# Side-chain preferences of a minibinder against LptC

The surface covered by the binder was a long run of β-strands on LptC from Malikia, the periplasmic protein of the LPS export ABC transporter. The 76-residue minibinder laid a helix along the largely hydrophobic face of these strands and paired its own short strands with the target's N-terminal and C-terminal edges.

Target sequence: MKPGLPLAQLRHGWDRAAVYLPVLTMGLLALGSYWILRSTPEPQAPAAQRPASHEPDYFMRSFSVRSHDAAGTLLSELSGSEVRHYPDNDAIEIDQARLLSINSSGYTRAEARRLNTDTRQSQYLLEGAVTVERHGGAGKAGPETSMHFAGEQLRVQGDGQRIDSELPVELTRNGNRATAQTLRYDNRTRVAELQGRVRAQLSAR

Starting binder sequence: FGRRRQRRERRQRVEFSFDDAQNQRQQPRIARRLLRLQEALQRILQMIQMLSEILRELRRRADDDDLDADRIVVKL

In silico complex, binder last:
Amino acid sequence: MKPGLPLAQLRHGWDRAAVYLPVLTMGLLALGSYWILRSTPEPQAPAAQRPASHEPDYFMRSFSVRSHDAAGTLLSELSGSEVRHYPDNDAIEIDQARLLSINSSGYTRAEARRLNTDTRQSQYLLEGAVTVERHGGAGKAGPETSMHFAGEQLRVQGDGQRIDSELPVELTRNGNRATAQTLRYDNRTRVAELQGRVRAQLSAR
Amino acid sequence: FGRRRQRRERRQRVEFSFDDAQNQRQQPRIARRLLRLQEALQRILQMIQMLSEILRELRRRADDDDLDADRIVVKL
């Protein structure tokens, strides 16, 4: 190392860098702290809308939603006396729910005093005087069928692949009737289970 | 307050009707959720015929006109 640089010149360069070093360090700390604060997934919105209880943020009364094909033929209807949306759990509740589905093979109608949904888990719950009726067949020369379900509960889970009731159920089909304390069906396994004092009354073949 | 009909157009025609609503700014968001719910329920109702298969299978398997059991399991 040659002593080509005088100590005074090196000190001048160092003195300029030393003046900037505290400012740069404080600037980097401030930027780093600011970025950490901004990068934190923290709500900065006012807490003015923090309800103490489960409250809806939207409702409609005497509502219906109807879907039609391009020719104007009714395909489906969802209606009720009131629908509410709850933002805390992203749930929808419907009072006096009525559902109708129509296609070329027939129609299905369902009613319940309450329909609840939890879309995060793909769960649907019908409660209170739950009825489901289906009329029709394949639309071919096959036998026409009618089906009726009655109960106080019908739960659907797993993207519509599991159906159950933990409360008494009654099923009828073309004069056949069955009752049970509980019902479970899994569409993936195709296994159905009736449990609890299962009674069936079967018509002649 | 009078009835209001709101028509909303998609590829399929969809119609909303209601008597009263609160928080109209969120109405399009709720409408989309109701449409998705209606579509999901249509698929679920199509699956309901599988419940009727329970009775068809019981009639096919049963020798008598009456069954009485604590538990019945059928594969459809």
């Amino acid at each position: 190392m040659k002593p080509g640089l005088p100590l005074a010149q090196l000190r001048h360069g160092w003195d300029r860098a030393a003046v900037y070093l505290p400012v740069l360090t404080m600037g980097l700390l401030a930027l780093g702290s600011y970025w950490i604060l901004r990068s934190t997934p923290e709500p900065q919105a006012p807490a003015a809308q923090r309800p103490a209880s489960h409250e809806p943020d939207y409702f409609m009364r005497s509502f219906s939603v109807r879907s039609h094909d391009a020719a104007g033929t009714l395909l489906s209807e969802l209606s009720g006396s009131e629908v509410r949306h709850y933002p805390d759990n992203d749930a929808i509740e419907i009072d006096q729910a009525r559902l109708l589905s129509i296609n070329s093979s027939g129609y299905t109608r369902a009613e319940a005093r309450r329909l609840n949904t939890d879309t995060r888990q793909s769960q649907y719950l019908l409660e209170g005087a739950v009825t489901v009726e289906r009329h029709g067949g394949a639309g071919k020369a096959g036998p026409e069928t009618s089906m009726h379900f009655a109960g106080e509960q019908l739960r659907v889970q797993g993207d519509g692949q599991r159906i159950d009731s933990e409360l008494p159920v009654e099923l009828t089909r073309n004069g056949n009737r069955a009752t049970a304390q509980t019902l479970r069906y899994d569409n993936r396994t195709r296994v159905a289970e009736l449990q609890g004092r299962v009674r069936a009354q079967l018509s002649a073949r | 307050f009078g009835r209001r009909r709101q028509r909303r157009e998609r590829r399929q025609r969809v119609e909303f009707s209601f008597d009263d609503a609160q928080n109209q700014r969120q109405q399009p968001r709720i409408a989309r959720r109701l449409l998705r719910l209606q579509e999901a329920l249509q698929r679920i109702l199509q699956m309901i015929q599988m419940l009727s298969e329970i009775l068809r299978e019981l009639r096919r398997r049963a020798d008598d006109d009456d069954l009485d059991a604590d538990r019945i399991v059928v594969k459809l």

All structures and binding outcomes described here were predicted computationally, not measured. Each variant was compared with the parent sequence, meaning the best design at that point. Target residues are identified as such, and all others belong to the binder.

## The edge strands and the ends of the helix

The binder with F18W, A40V and L58F was expected to bind about as avidly as the parent sequence. W18 kept the contacts with target M60 and F63, and V40 stayed against target Y124. F58 reached beyond target L202 to A178, L194 and A200, so larger side chains were accommodated without net benefit.

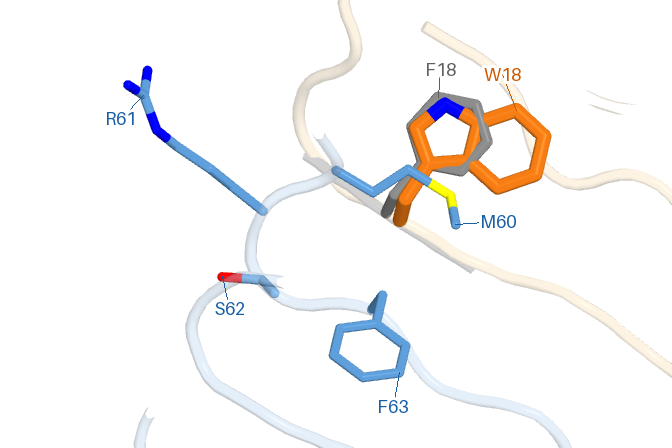
F18W beside target M60 and F63, with the old side chain in gray, the new one in orange and target residues in blue. Dashes in these pictures mark polar contacts in a single prediction; the discussion ignores those that don't recur across predictions.

With F16R and K75V, predicted binding held. R16 gave up the phenylalanine's contact with target V65, and V75 lost a hydrogen bond to the backbone of target T189. Strand pairing with target S64, R66 and H68 also disappeared, leaving the neutral result unexplained.

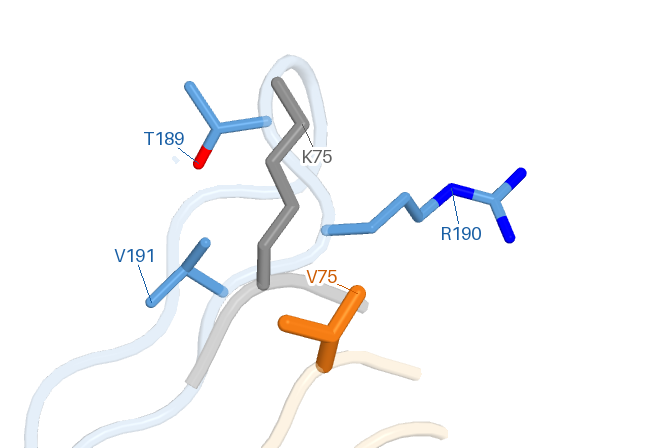
K75V near target T189, R190 and V191.

For L55Q, A62G and V74A, the prediction was that binding deteriorated. L55 had rested against target L171 to R173 and N176 to A178, whereas glutamine only touched R173 and hydrogen-bonded to the N176 backbone. G62 lost a backbone bond to target R205, while A74 kept its strand pairing. Reduced hydrophobic packing was a plausible cause, though not an isolated one.

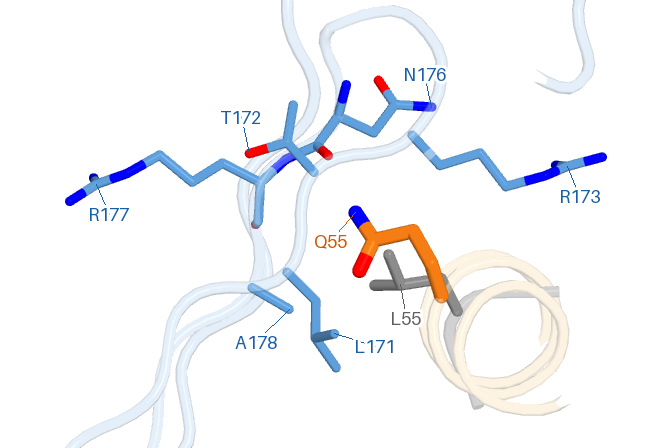
L55Q among target L171, R173, N176 and A178.

The complex with the D20E and I30M variant was modelled as tighter than that with the parent sequence. E20 preserved the backbone pairing and salt bridge with target R61, and its longer side chain reached target F59. M30 added target V83 to Y58, M60 and H85. Either extension may have helped, and both were carried forward.

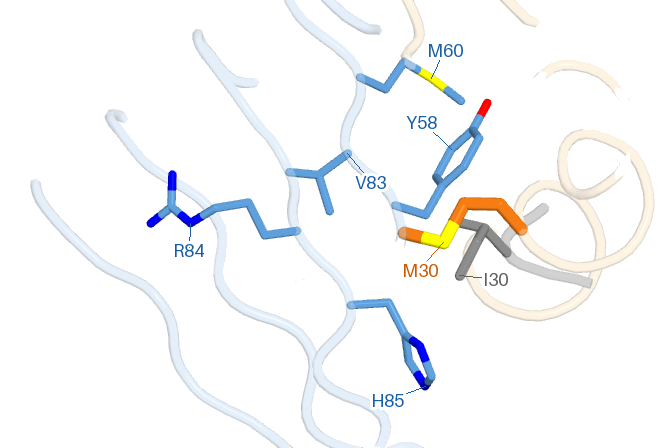
I30M beside target Y58, M60, V83 and H85.

## The helix and the hydrophobic face

Introducing R13T, L37A and A69G decreased predicted affinity. T13 and G69 kept their backbone bonds, but alanine largely vacated the patch that L37 had covered on target L78, I92, T117 and Y124. The missing nonpolar bulk was a likely cost, although glycine may also have loosened its strand.

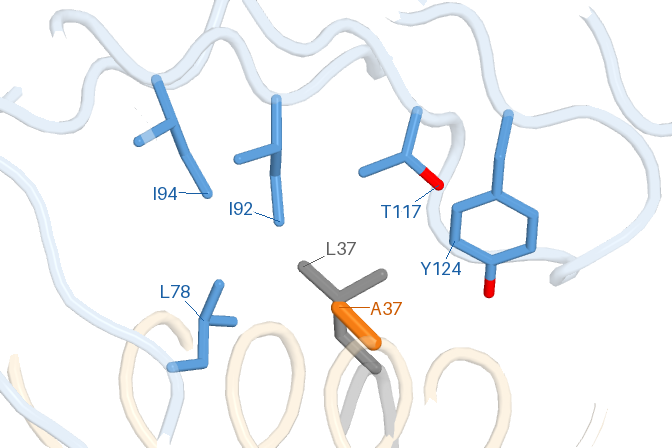
L37A facing target L78, I92, T117 and Y124.

After F16Y, L37M and L45V, computed binding was reduced. Y16 still lay against target V65. M37 retained target L78 and I92 but not T117 or Y124, and the shorter V45 lost target L99. Poorer packing along the helix may have been responsible, but no mutation could be singled out.

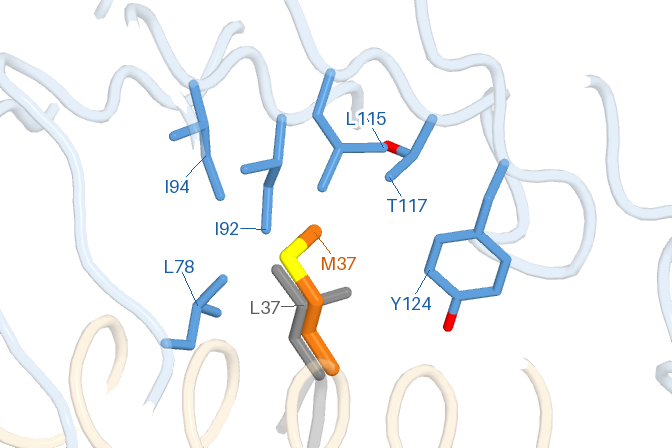
L37M with target L78, I92, T117 and Y124.

The binder with Q22S, L55V and D64G was predicted to bind more avidly than the parent sequence. S22 kept its contacts with target F59 and added a hydrogen bond to that residue's backbone. V55 covered less than leucine but, unlike glutamine, retained target L171, while G64 only grazed the target. The serine's new bond may have contributed, and all three mutations entered the parent sequence.

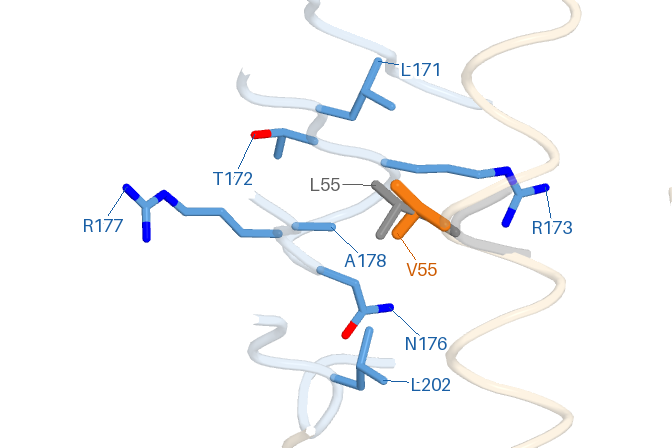
L55V against target L171, R173 and N176.

With Q49K and L58N, predicted binding worsened. Q49 had hydrogen-bonded to target T108 and R134, whereas lysine lost those bonds and put a positive charge beside the arginine. N58 withdrew from target L202 and scarcely met the nonpolar residues nearby. Charge repulsion, lost hydrophobic contact or both could have accounted for the decline.

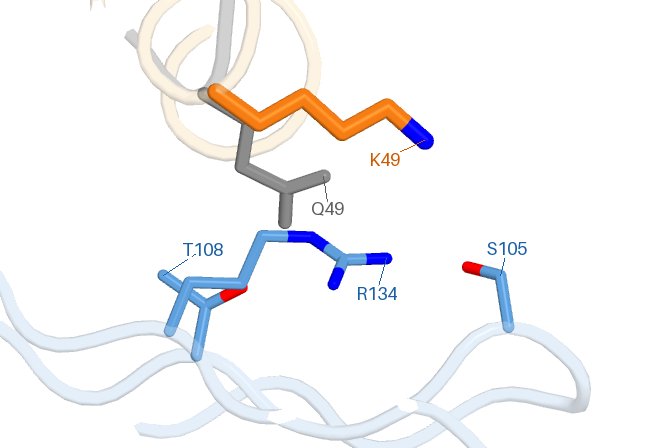
Q49K near target T108 and R134.

For Q38F and L41F, the computed result was weaker binding. F38 made broad contact but could not reproduce the glutamine's hydrogen bonds to target S67, S76 and the V65 backbone. F41 kept target L99 while losing L78 and L115. Aromatic rings therefore seemed ill suited to at least one of these sites.

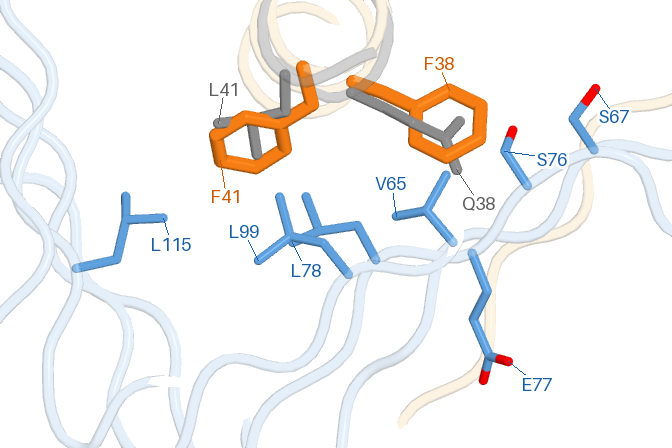
Q38F and L41F among target V65, S67, S76, L78, L99 and L115.

The complex with the S17T and Q38N variant was predicted to be about as tight as that with the parent sequence. T17 added a hydrogen bond to target S64. The shorter amide of N38 lost target V65 and S67 but still bonded to S76, suggesting that part of this polar network could suffice, unless T17 compensated.

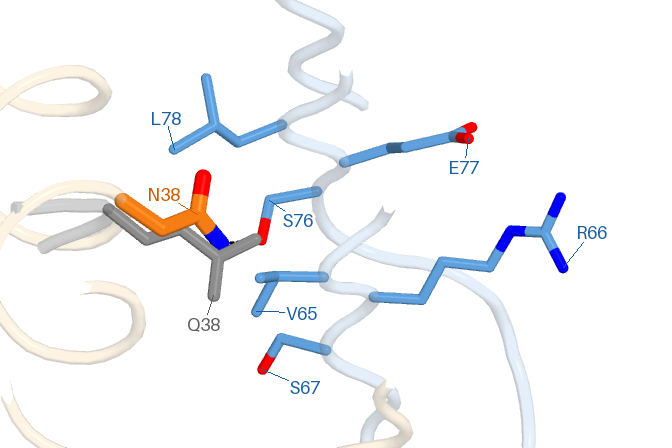
Q38N beside target V65, S67, S76 and L78.

Introducing S17T with A40S left predicted affinity essentially unchanged. This time T17 made only its backbone pairing with target S64. S40 stayed against target Y124 and hydrogen-bonded to it, perhaps gaining no more than it cost to remove water from the hydroxyl.

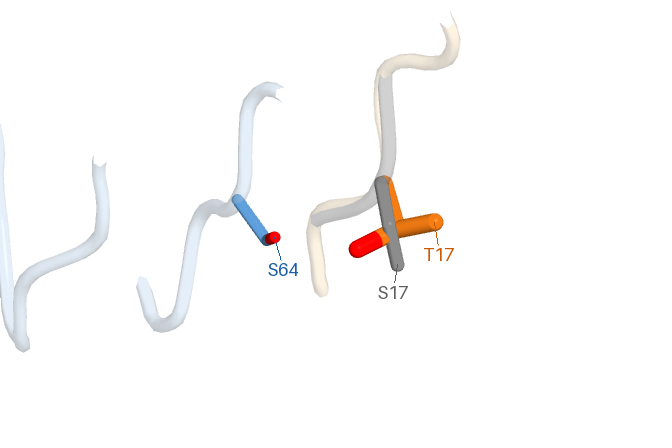
S17T opposite target S64.

After L37I, L41M and V74L, modelled binding was about the same. I37 kept the leucine's partners and added target T117, while M41 retained target L99 and exchanged L78 and L115 for Y124. L74 still paired with target A192 through its backbone. These nonpolar replacements appeared to fill the interface comparably.

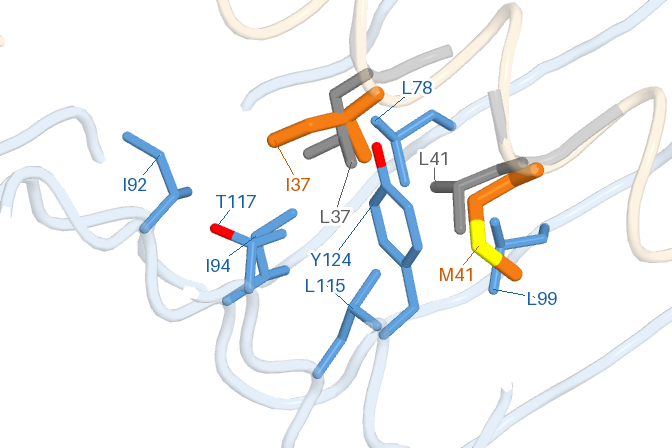
L37I and L41M among target L78, I92, L99, T117 and Y124.

## The flanking strands, loops and adjoining helix

The binder with R13F and K75E was expected to bind about as avidly as the parent sequence. F13 added packing against target H68 and G72, and E75 lay against target R190 as lysine had. The charge reversal produced no salt bridge, which may explain why it brought no evident gain.

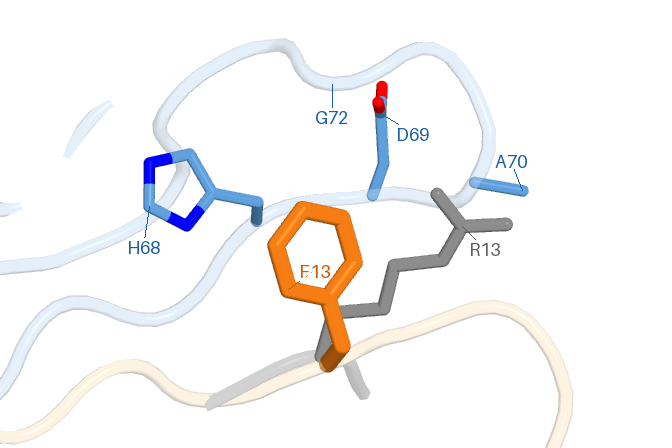
R13F beside target H68 and G72.

With R13N and D19E, computed binding held. N13 maintained the backbone bond to target H68, and E19 reproduced the aspartate's contacts with target R61 and S62. Strand pairing uses main-chain atoms, which probably made these positions tolerant.

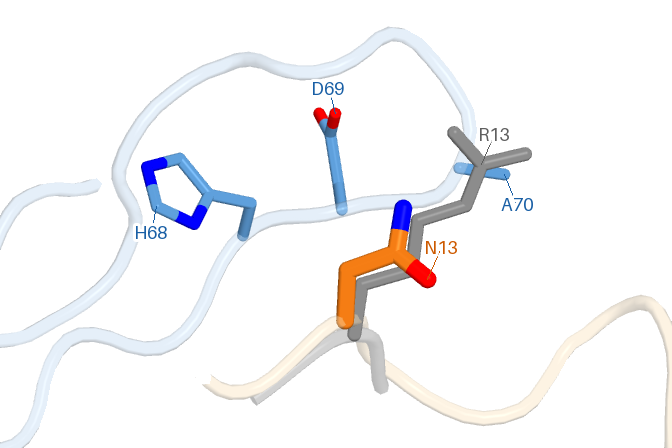
R13N near target H68, D69 and A70.

For R13F, L37I and D65G, the prediction was that binding stayed steady. F13 kept only its backbone pairing, and G65 gained a backbone bond to target L202. I37 touched target I92 and T117 but lost L78 and Y124, suggesting that branched nonpolar bulk mattered more here than those particular partners.

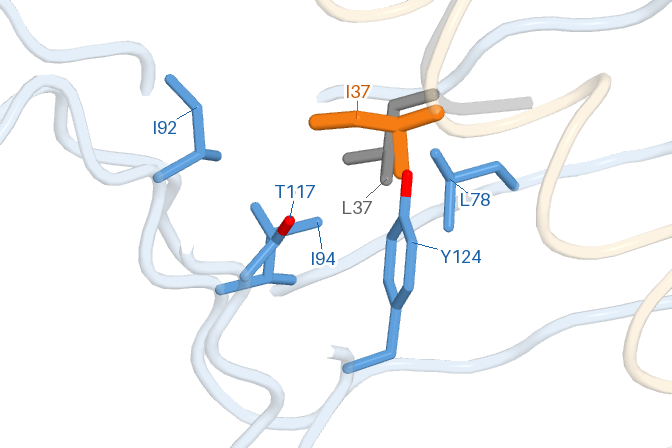
L37I facing target L78, I92, T117 and Y124.

The complex with the S22R, R71M and L76S variant was modelled as far weaker than that with the parent sequence. R22 lacked the serine's extra hydrogen bond to target F59, M71 lost the salt bridge with target E193, and S76 of the binder no longer covered target Y185. Main-chain pairing persisted at positions 22 and 76, so the large penalty probably arose from side chains, in unknown proportions.

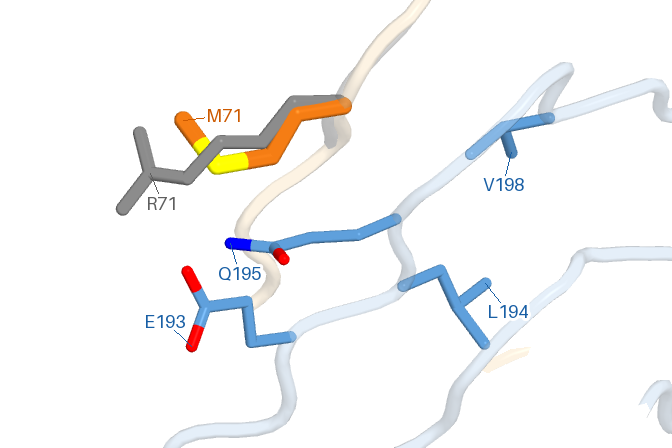
R71M beside target E193 and Q195.

Introducing V14T and F18M left computed affinity about where it was. T14 hydrogen-bonded to target S67, which valine had merely brushed. M18 covered target M60 and F63 as phenylalanine and tryptophan had, implying that this contact did not require an aromatic ring.

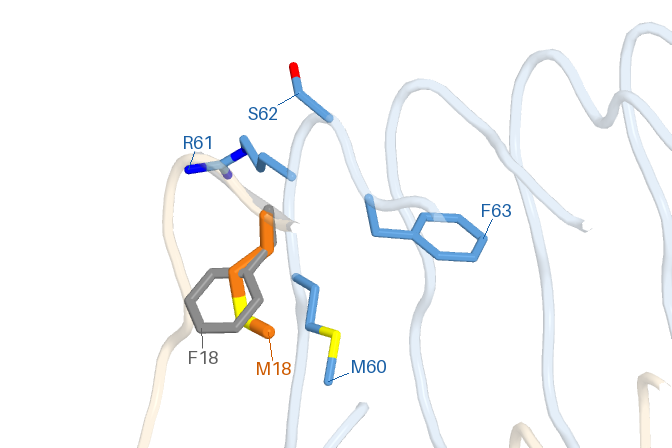
F18M against target M60 and F63.

After Q12W, S22M and R59D, predicted binding was reduced. W12 remained on target L75, and M22 spread onto target D57 and Y58 but lacked the serine's extra hydrogen bond. D59 traded bonds to the backbone of target L202 and A204 for a hydrogen bond to target N176 and a salt bridge with target R205. The new contacts apparently did not repay those lost.

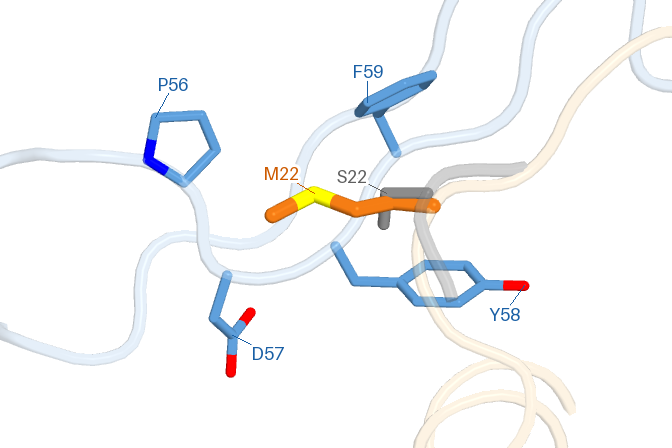
S22M near target D57, Y58 and F59.

## The interface as a whole

The best design carried D20E, Q22S, I30M, L55V and D64G, and was predicted to bind better than the starting binder.

Final binder sequence: FGRRRQRRERRQRVEFSFDEASNQRQQPRMARRLLRLQEALQRILQMIQMLSEIVRELRRRADGDDLDADRIVVKL

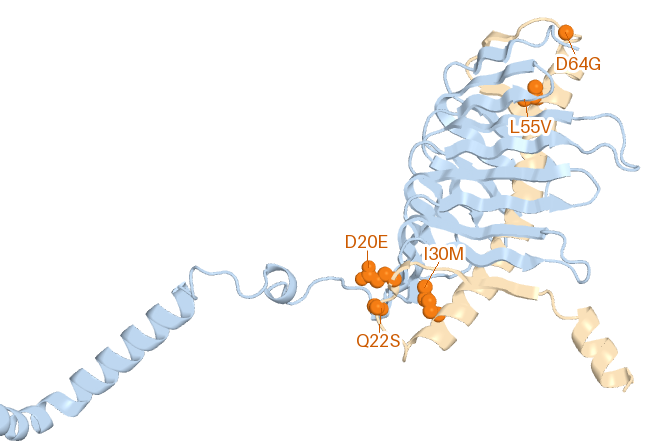
The final complex, with the target in pale blue, the binder in pale orange and side chains that differ from the start as orange spheres.

Because every variant combined mutations, the preferences at single positions remained inferences. The predictions favored a helix with a continuous nonpolar face: methionine at 30, leucine or isoleucine at 37, leucine or methionine at 41, leucine at 45, an aliphatic residue at 55 and a large hydrophobic one at 58. L34, I44, M47, I48, L51 and I54 completed this face but were never varied. Beside it, amides at 38 and 49 suited the target's polar groups.

At the edges, the predictions favored backbone pairing supported by glutamate at 20, serine at 22, arginine at 59 and 71, and leucine at 76, whereas positions 13, 17, 18, 19 and 75 tolerated substitution. They disfavored alanine or methionine at 37, polar residues at 55, 58 or 76, phenylalanines together at 38 and 41, arginine or methionine at 22, a positive charge beside target R134, and loss of the salt bridge to target E193.